Changing an antibody Fv against Arabidopsis MKP1

An arginine on a β-strand of MKP1, a protein tyrosine phosphatase from Arabidopsis thaliana, is met by both chains of this antibody Fv. Around it lie a tryptophan on the same strand and a helical face mixing hydrophobic and acidic side chains. All structures and effects on binding described here are computed, and none has been measured.

Target sequence: ECSKVADHIYVGGDAVAKDKSILKNNGITHILNCVGFICPEYFKSDFCYRSLWLQDSPSEDITSILYDVFDYFEDVREQSGRIFVHCCQGVSRSTSLVIAYLMWREGQSFDDAFQYVKSARGIADPNMGFACQLLQCQKRVHA

Starting Fv: VH: EVQLVESGGGLVQPGRSLRLSCTASGFTFGNYAMDWVRQAPGKGLEWVAEIRSKAYSYTTYYAESVKGRFTISRDDSKSIVYLQMNSLRTEDTALYYCTRERPFYYYFDYWGKGTTVTVSS VL: DIQMTQSPSSVSASVGDRVTITCRASQSIYSYLNWYQQKPGKAPKLLIYKASSLQSGVPSRFSGSGSGTDFTLTISSLQPEDFASYFCQQGYSTPWTFGGGTKVEME

Folding the sequences together gives this model.
Amino acid sequence: ECSKVADHIYVGGDAVAKDKSILKNNGITHILNCVGFICPEYFKSDFCYRSLWLQDSPSEDITSILYDVFDYFEDVREQSGRIFVHCCQGVSRSTSLVIAYLMWREGQSFDDAFQYVKSARGIADPNMGFACQLLQCQKRVHA
Amino acid sequence: EVQLVESGGGLVQPGRSLRLSCTASGFTFGNYAMDWVRQAPGKGLEWVAEIRSKAYSYTTYYAESVKGRFTISRDDSKSIVYLQMNSLRTEDTALYYCTRERPFYYYFDYWGKGTTVTVSS
Amino acid sequence: DIQMTQSPSSVSASVGDRVTITCRASQSIYSYLNWYQQKPGKAPKLLIYKASSLQSGVPSRFSGSGSGTDFTLTISSLQPEDFASYFCQQGYSTPWTFGGGTKVEME
Repeated sequence: ECSKVADHIYVGGDAVAKDKSILKNNGITHILNCVGFICPEYFKSDFCYRSLWLQDSPSEDITSILYDVFDYFEDVREQSGRIFVHCCQGVSRSTSLVIAYLMWREGQSFDDAFQYVKSARGIADPNMGFACQLLQCQKRVHA
Repeated sequence: EVQLVESGGGLVQPGRSLRLSCTASGFTFGNYAMDWVRQAPGKGLEWVAEIRSKAYSYTTYYAESVKGRFTISRDDSKSIVYLQMNSLRTEDTALYYCTRERPFYYYFDYWGKGTTVTVSS
Repeated sequence: DIQMTQSPSSVSASVGDRVTITCRASQSIYSYLNWYQQKPGKAPKLLIYKASSLQSGVPSRFSGSGSGTDFTLTISSLQPEDFASYFCQQGYSTPWTFGGGTKVEME
């Protein structure tokens, strides 16, 4: 349920987000909560929380925050931290951010980044709007 | 250049209200979180309130000492952040600074000169 | 709430002195510690963000170090314009909290 999708990035759902022992056992130091409207910061004294308020809707704009997220993922890596990125089920919102990061960081196409994340987390499935947005921003993030 | 100009301070009696304004210029206002930080005479700095940008759903946070009494808001079309202060108490007496905040790292890179609020009978 | 303990509360120094100010957090804040300078009658000015990153326009005699709970601001050779109060602030979690300040004053 807690899937390692890059050297310092883990993805999961709310079930993992509220299980301190799973988070600690994976060495998690930072948590990016994509669903701040729904999920609280369960262990505020144990982890560094940052929250986004994303809906799992094709009309939700994720591209406006991507470079802020990328910069933060890099900051966590530079501090030798591990970041757990979650939404409700770890399917669409959280995986979309990681796919975008791999596109940017590794120069991967959307298809290649998606397959990489899906190989690590088989339920990864960005909604159609997120997928379209990432395809549209591919040229921008590779420039 | 980045400028933040506060206004709306004054002398008021306890229990009354004031509304502070901060007019921003020199940057893309809509991309930044904005905060109010206060400093009582001869005292240190105390964070009061935060409002995040549209990309972060305009989410607001408040210091416990002001929750339920103060409301932060913004008008991105005018590049103004507001602090509505209700039910003022003498311990709210301070110089109120408007600050610009970077998302995720939460440091205040630009500060206004402040506007003074004095609450006394 | 994360408490920030700053020491010393004041230091008397002369131009040319090396000045060291410390800040301790009540829990680990990783490197999310910021430093501000405030001259009398003026607004605070950001000096250092993320423990050690120098803000644009800040002289190189200012440096920051530390991670976890213990942080240091160093002024390598004090200048006349450096007599001021200095504050640390944690950017790890809300509520954002400041240290009590350190006044650097002329001996």

HC and LC mark the binder's heavy and light chains, with numbering sequential along each chain shown. At the start, the arginine, target R50, hydrogen-bonds to the backbones of HC F104, LC G91 and LC Y92. Each mutant is built from and compared with the parent, the best design so far.

1. The first mutant changes LC Y to F at position 32 in CDR-L1, with Y to L at position 92 and S to Q at position 93 in CDR-L3. The predicted effect is negative, and the parent stays. The mutant cannot be placed reliably on the target, so its contacts are unknown. In the parent, LC Y32 hydrogen-bonds to target H30, D75 and Q79. Losing its hydroxyl is a plausible cost, but the changes cannot be separated.

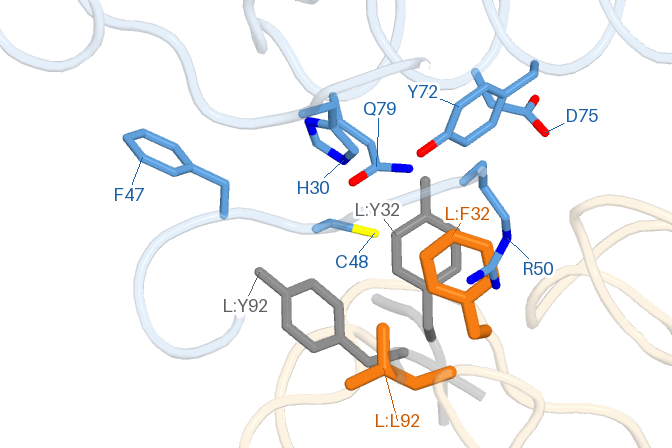
LC Y to F at position 32 and Y to L at position 92, with old side chains gray, new ones orange, and target residues including H30, C48, D75 and Q79 blue. Only one of the repeated predictions is pictured each time, with dashes for its possible hydrogen bonds; only those that persist from model to model count as bonds in the text.

2. HC S to H at position 57 in CDR-H2 comes with LC S to N at position 93. Computed binding goes up sharply, and this mutant becomes the parent. HC S57 only rests against target W53, whereas histidine also hydrogen-bonds to the W53 backbone and to target E60. LC S93 has no lasting contact, whereas asparagine bonds to the backbones of target K44, F47 and Y49. Both longer polar side chains seem to reach partners that serine cannot, though their separate contributions are unknown.

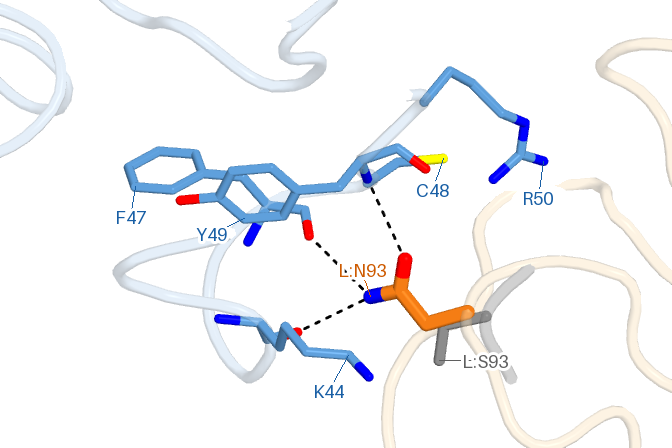
LC S to N at position 93, with target K44, F47 and Y49.

3. LC S to N at position 31, in CDR-L1, is predicted to be neutral. Asparagine keeps the backbone hydrogen bond to target Q79 and adds side-chain bonding and packing there. Elsewhere, HC Y105 loses some contact with target D71 and Y72, which may offset the gain. The change is dropped.

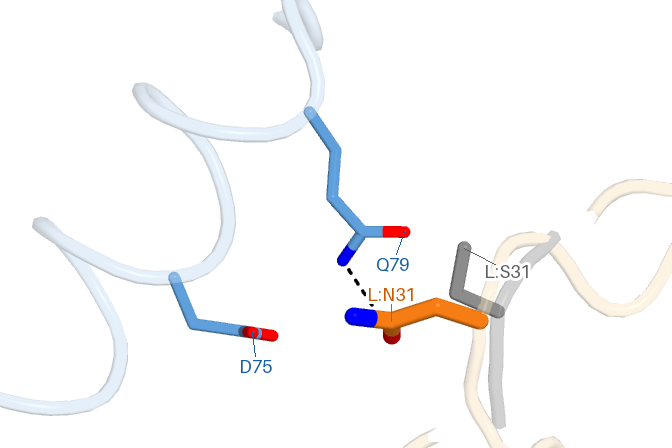
LC S to N at position 31, with target D75 and Q79.

4. With HC A to H at position 55, in CDR-H2, computed binding goes down steeply. Alanine only grazes target S64 and I65. Histidine bonds to S64 and packs against I65, but its neighbour HC Y56 loses both its I65 contact and its hydrogen bond to target D68. HC R52 also lets go of the target S51 backbone. The larger residue appears to displace a well-seated loop, and the parent is kept.

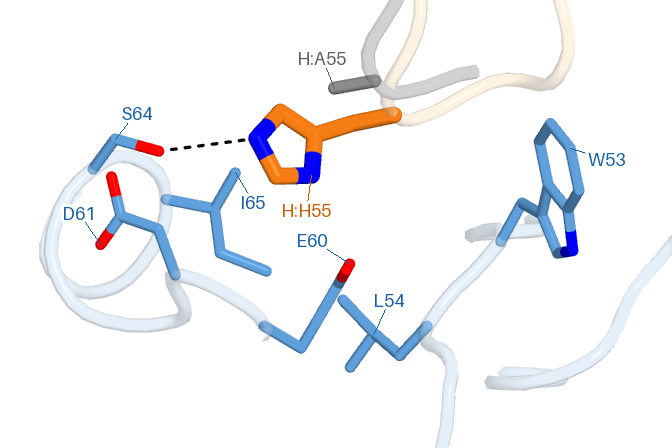
HC A to H at position 55, with the old binder laid onto the new pose beside target W53, S64 and I65.

5. HC P to Y at position 103, in CDR-H3, leaves computed binding about level. Proline packs against target D68, while tyrosine, despite its size, hardly meets it. HC R102 gains a salt bridge to target D71, and HC F104 loses contact with target L52. This looks like an even trade, and the parent stands.

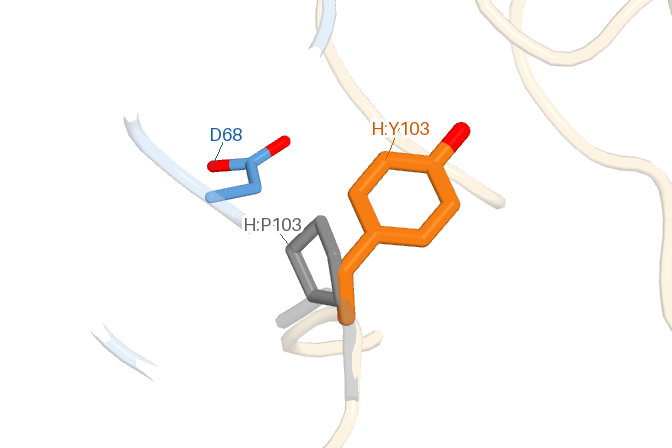
HC P to Y at position 103, with target D68.

6. This mutant pairs HC T to A at position 59 in CDR-H2 with LC Y to R at position 30 in CDR-L1. It is predicted to be beneficial, and both changes are carried forward. Alanine packs against target W53 as threonine does. LC Y30 lies against target T29, while arginine also reaches target H30 and hydrogen-bonds to the backbone and side chain of target Q79. Its length and hydrogen-bond donors offer a likely explanation, although neither change is tested alone.

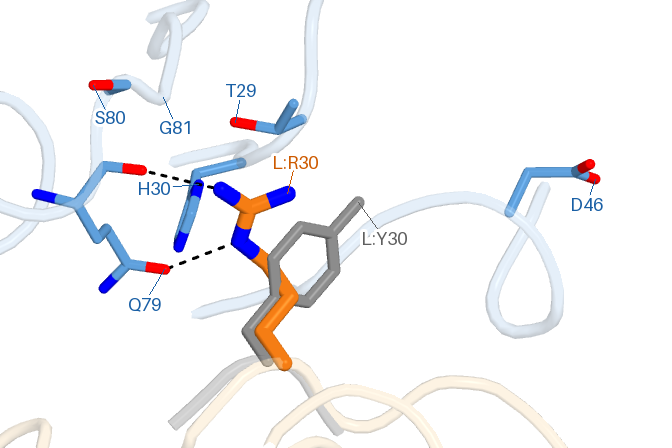
LC Y to R at position 30, with target T29, H30 and Q79.

7. For HC Y to Q at position 105, in CDR-H3, the predicted effect is negligible. Tyrosine hydrogen-bonds to target D71 and lies across D71, Y72 and D75, while glutamine makes no persistent contact. The parent is retained, but the result suggests that a side chain can touch the target extensively and add little.

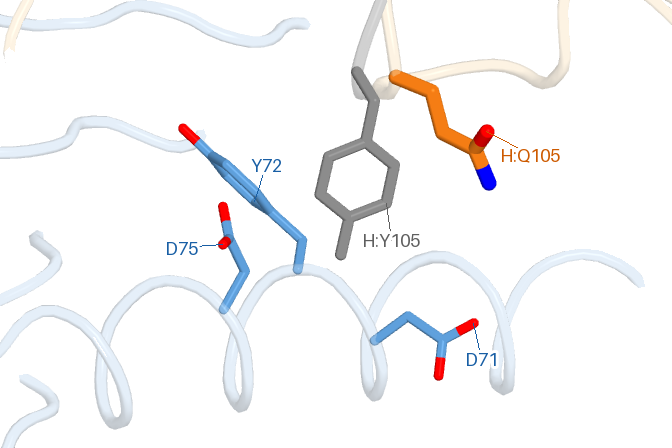
HC Y to Q at position 105, with target D71, Y72 and D75.

8. LC K to Y at position 50, in CDR-L2, is predicted to be strongly deleterious and is discarded. Lysine forms a salt bridge with target D75, which uncharged tyrosine exchanges for a hydrogen bond and packing with target Q79. Across the interface, HC Y56 again loses target I65 and D68. The lost charge pair and this wider shift may both contribute.

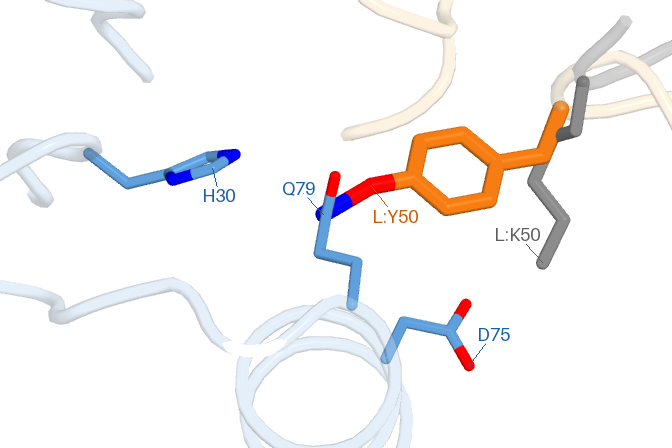
LC K to Y at position 50, with target H30, D75 and Q79.

9. LC S to N at position 31 returns, now beside LC R30. Computed binding holds steady, so the parent stays. In this background serine has no stable contact, and asparagine only brushes target Q79. The hydrogen bonds it makes in mutant 3 are absent, showing that the contacts of a change depend on the surrounding sequence.

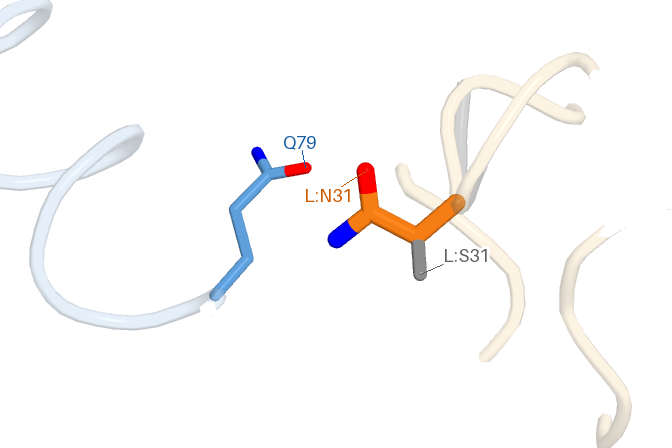
LC S to N at position 31, with target Q79.

10. HC P to Y at position 103 is combined with HC Y to Q at position 105. The predicted effect is positive, making this the new parent. Proline's packing against target D68 and tyrosine's bonds to target D71 give way to glancing contacts, HC Y103 with target D68 and HC Q105 with target R50 and D75. These contacts do not explain the gain. Each change is neutral alone, so a neutral result need not rule a change out of a combination.

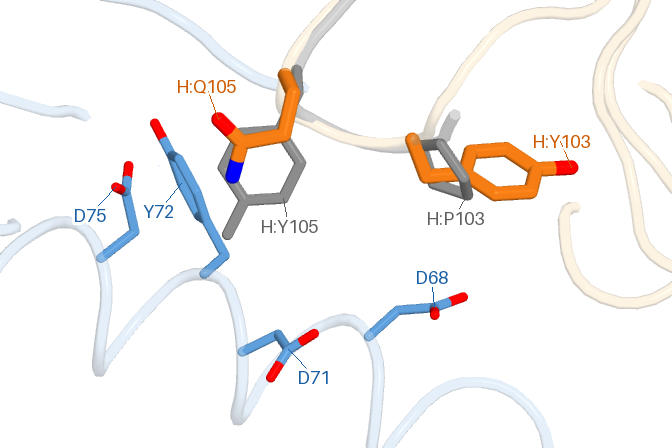
HC P to Y at position 103 and Y to Q at position 105, with target D68, D71, Y72 and D75.

11. HC N to D at position 31, in CDR-H1, accompanies LC S to N at position 31. The pair is predicted to be neutral and is not kept. Neither residue at the HC position holds a contact with the target, so the new charge probably has little to act on. The LC asparagine once more only skims target Q79.

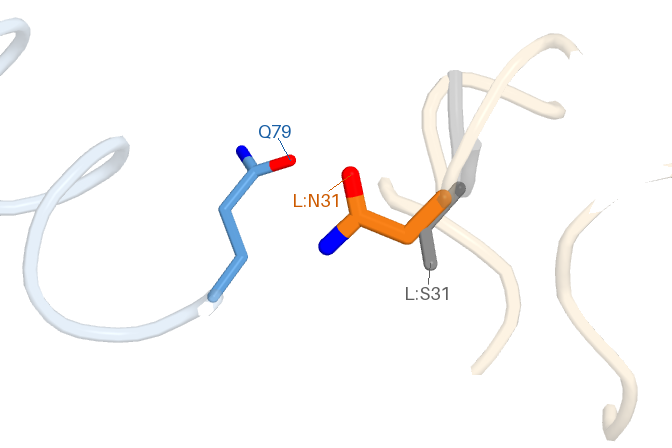
LC S to N at position 31, shown beside target Q79.

12. After HC Q to N at position 105, computed binding is essentially unchanged. The shorter amide gives up glutamine's faint contacts. HC R102 gains a salt bridge to target D68 and HC Y103 engages target R50 and S51, but the HC F104 backbone loses its bond to R50. The gains and losses may cancel, and glutamine stays.

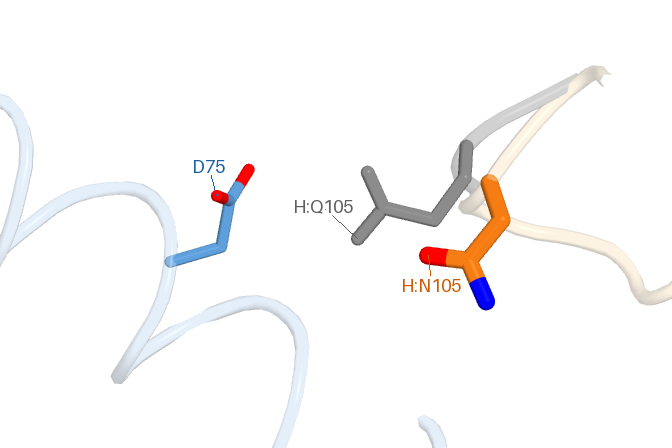
HC Q to N at position 105, with target D75.

13. HC Y to I at position 56 in CDR-H2 is joined by LC Y to Q at position 92. The predicted effect is strongly negative, and the parent remains. Isoleucine still meets target L52, but it cannot hydrogen-bond to target D68 and loses I65 too. HC Y103 picks up those partners without rescuing the mutant. LC Q92 keeps the backbone bond to target R50 but loses tyrosine's packing against target F47 and its bond to the C48 backbone, while LC R30 also loses contacts. Either missing tyrosine, or both, could account for the drop.

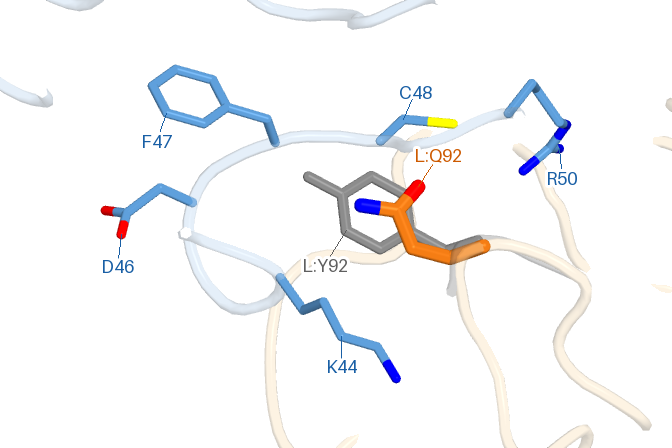
LC Y to Q at position 92, with target F47, C48 and R50.

14. This mutant carries HC N to D at position 31, HC Y to P at position 103 and LC S to N at position 31. It is predicted to be neutral, leaving the parent in place. HC D31 has no settled contact, and LC N31 merely grazes target Q79. The restored proline touches target D68 as lightly as tyrosine does, suggesting that tyrosine is not essential here.

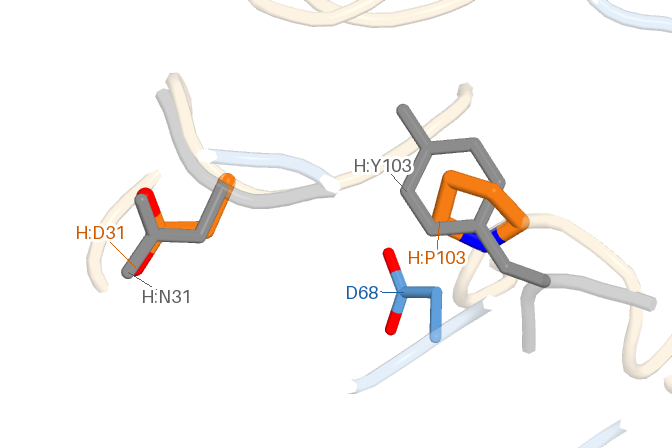
HC Y to P at position 103 and N to D at position 31, with target D68.

The best design is mutant 10, whose predicted binding is far better than that of the starting Fv. Its HC carries S to H at position 57, T to A at position 59, P to Y at position 103 and Y to Q at position 105. Its LC carries Y to R at position 30 and S to N at position 93.

Final Fv: VH: EVQLVESGGGLVQPGRSLRLSCTASGFTFGNYAMDWVRQAPGKGLEWVAEIRSKAYHYATYYAESVKGRFTISRDDSKSIVYLQMNSLRTEDTALYYCTRERYFQYYFDYWGKGTTVTVSS VL: DIQMTQSPSSVSASVGDRVTITCRASQSIRSYLNWYQQKPGKAPKLLIYKASSLQSGVPSRFSGSGSGTDFTLTISSLQPEDFASYFCQQGYNTPWTFGGGTKVEME

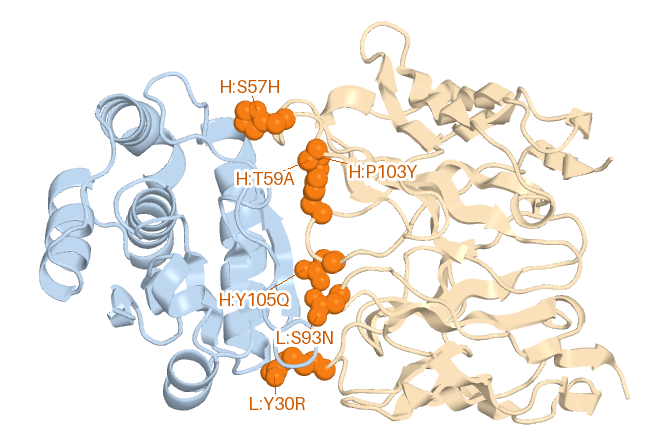
The whole final complex, with the target pale blue, the binder pale orange and side chains that differ from the start as orange spheres.

Against this target, the predictions favor aromatic anchors surrounded by polar side chains with enough reach. HC F104 covers target L52, V69 and Y72, HC Y56 combines packing with a bond to target D68, and LC Y92 lies against target F47 and C48. Binder backbone groups hold target R50. Around these anchors, the favored design places histidine at HC 57 for target W53 and E60, asparagine at LC 93 for the target backbone, arginine at LC 30 and tyrosine at LC 32 for target H30 and Q79, and lysine at LC 50 opposite target D75.

HC 103, HC 105 and position 31 of either chain tolerate the residues tried. The predictions argue against bulk at HC 55, losing the positive charge at LC 50, and combinations that remove the anchoring tyrosines. Above all, they favor keeping HC Y56 against target I65 and D68, an arrangement lost in every mutant whose computed binding falls steeply.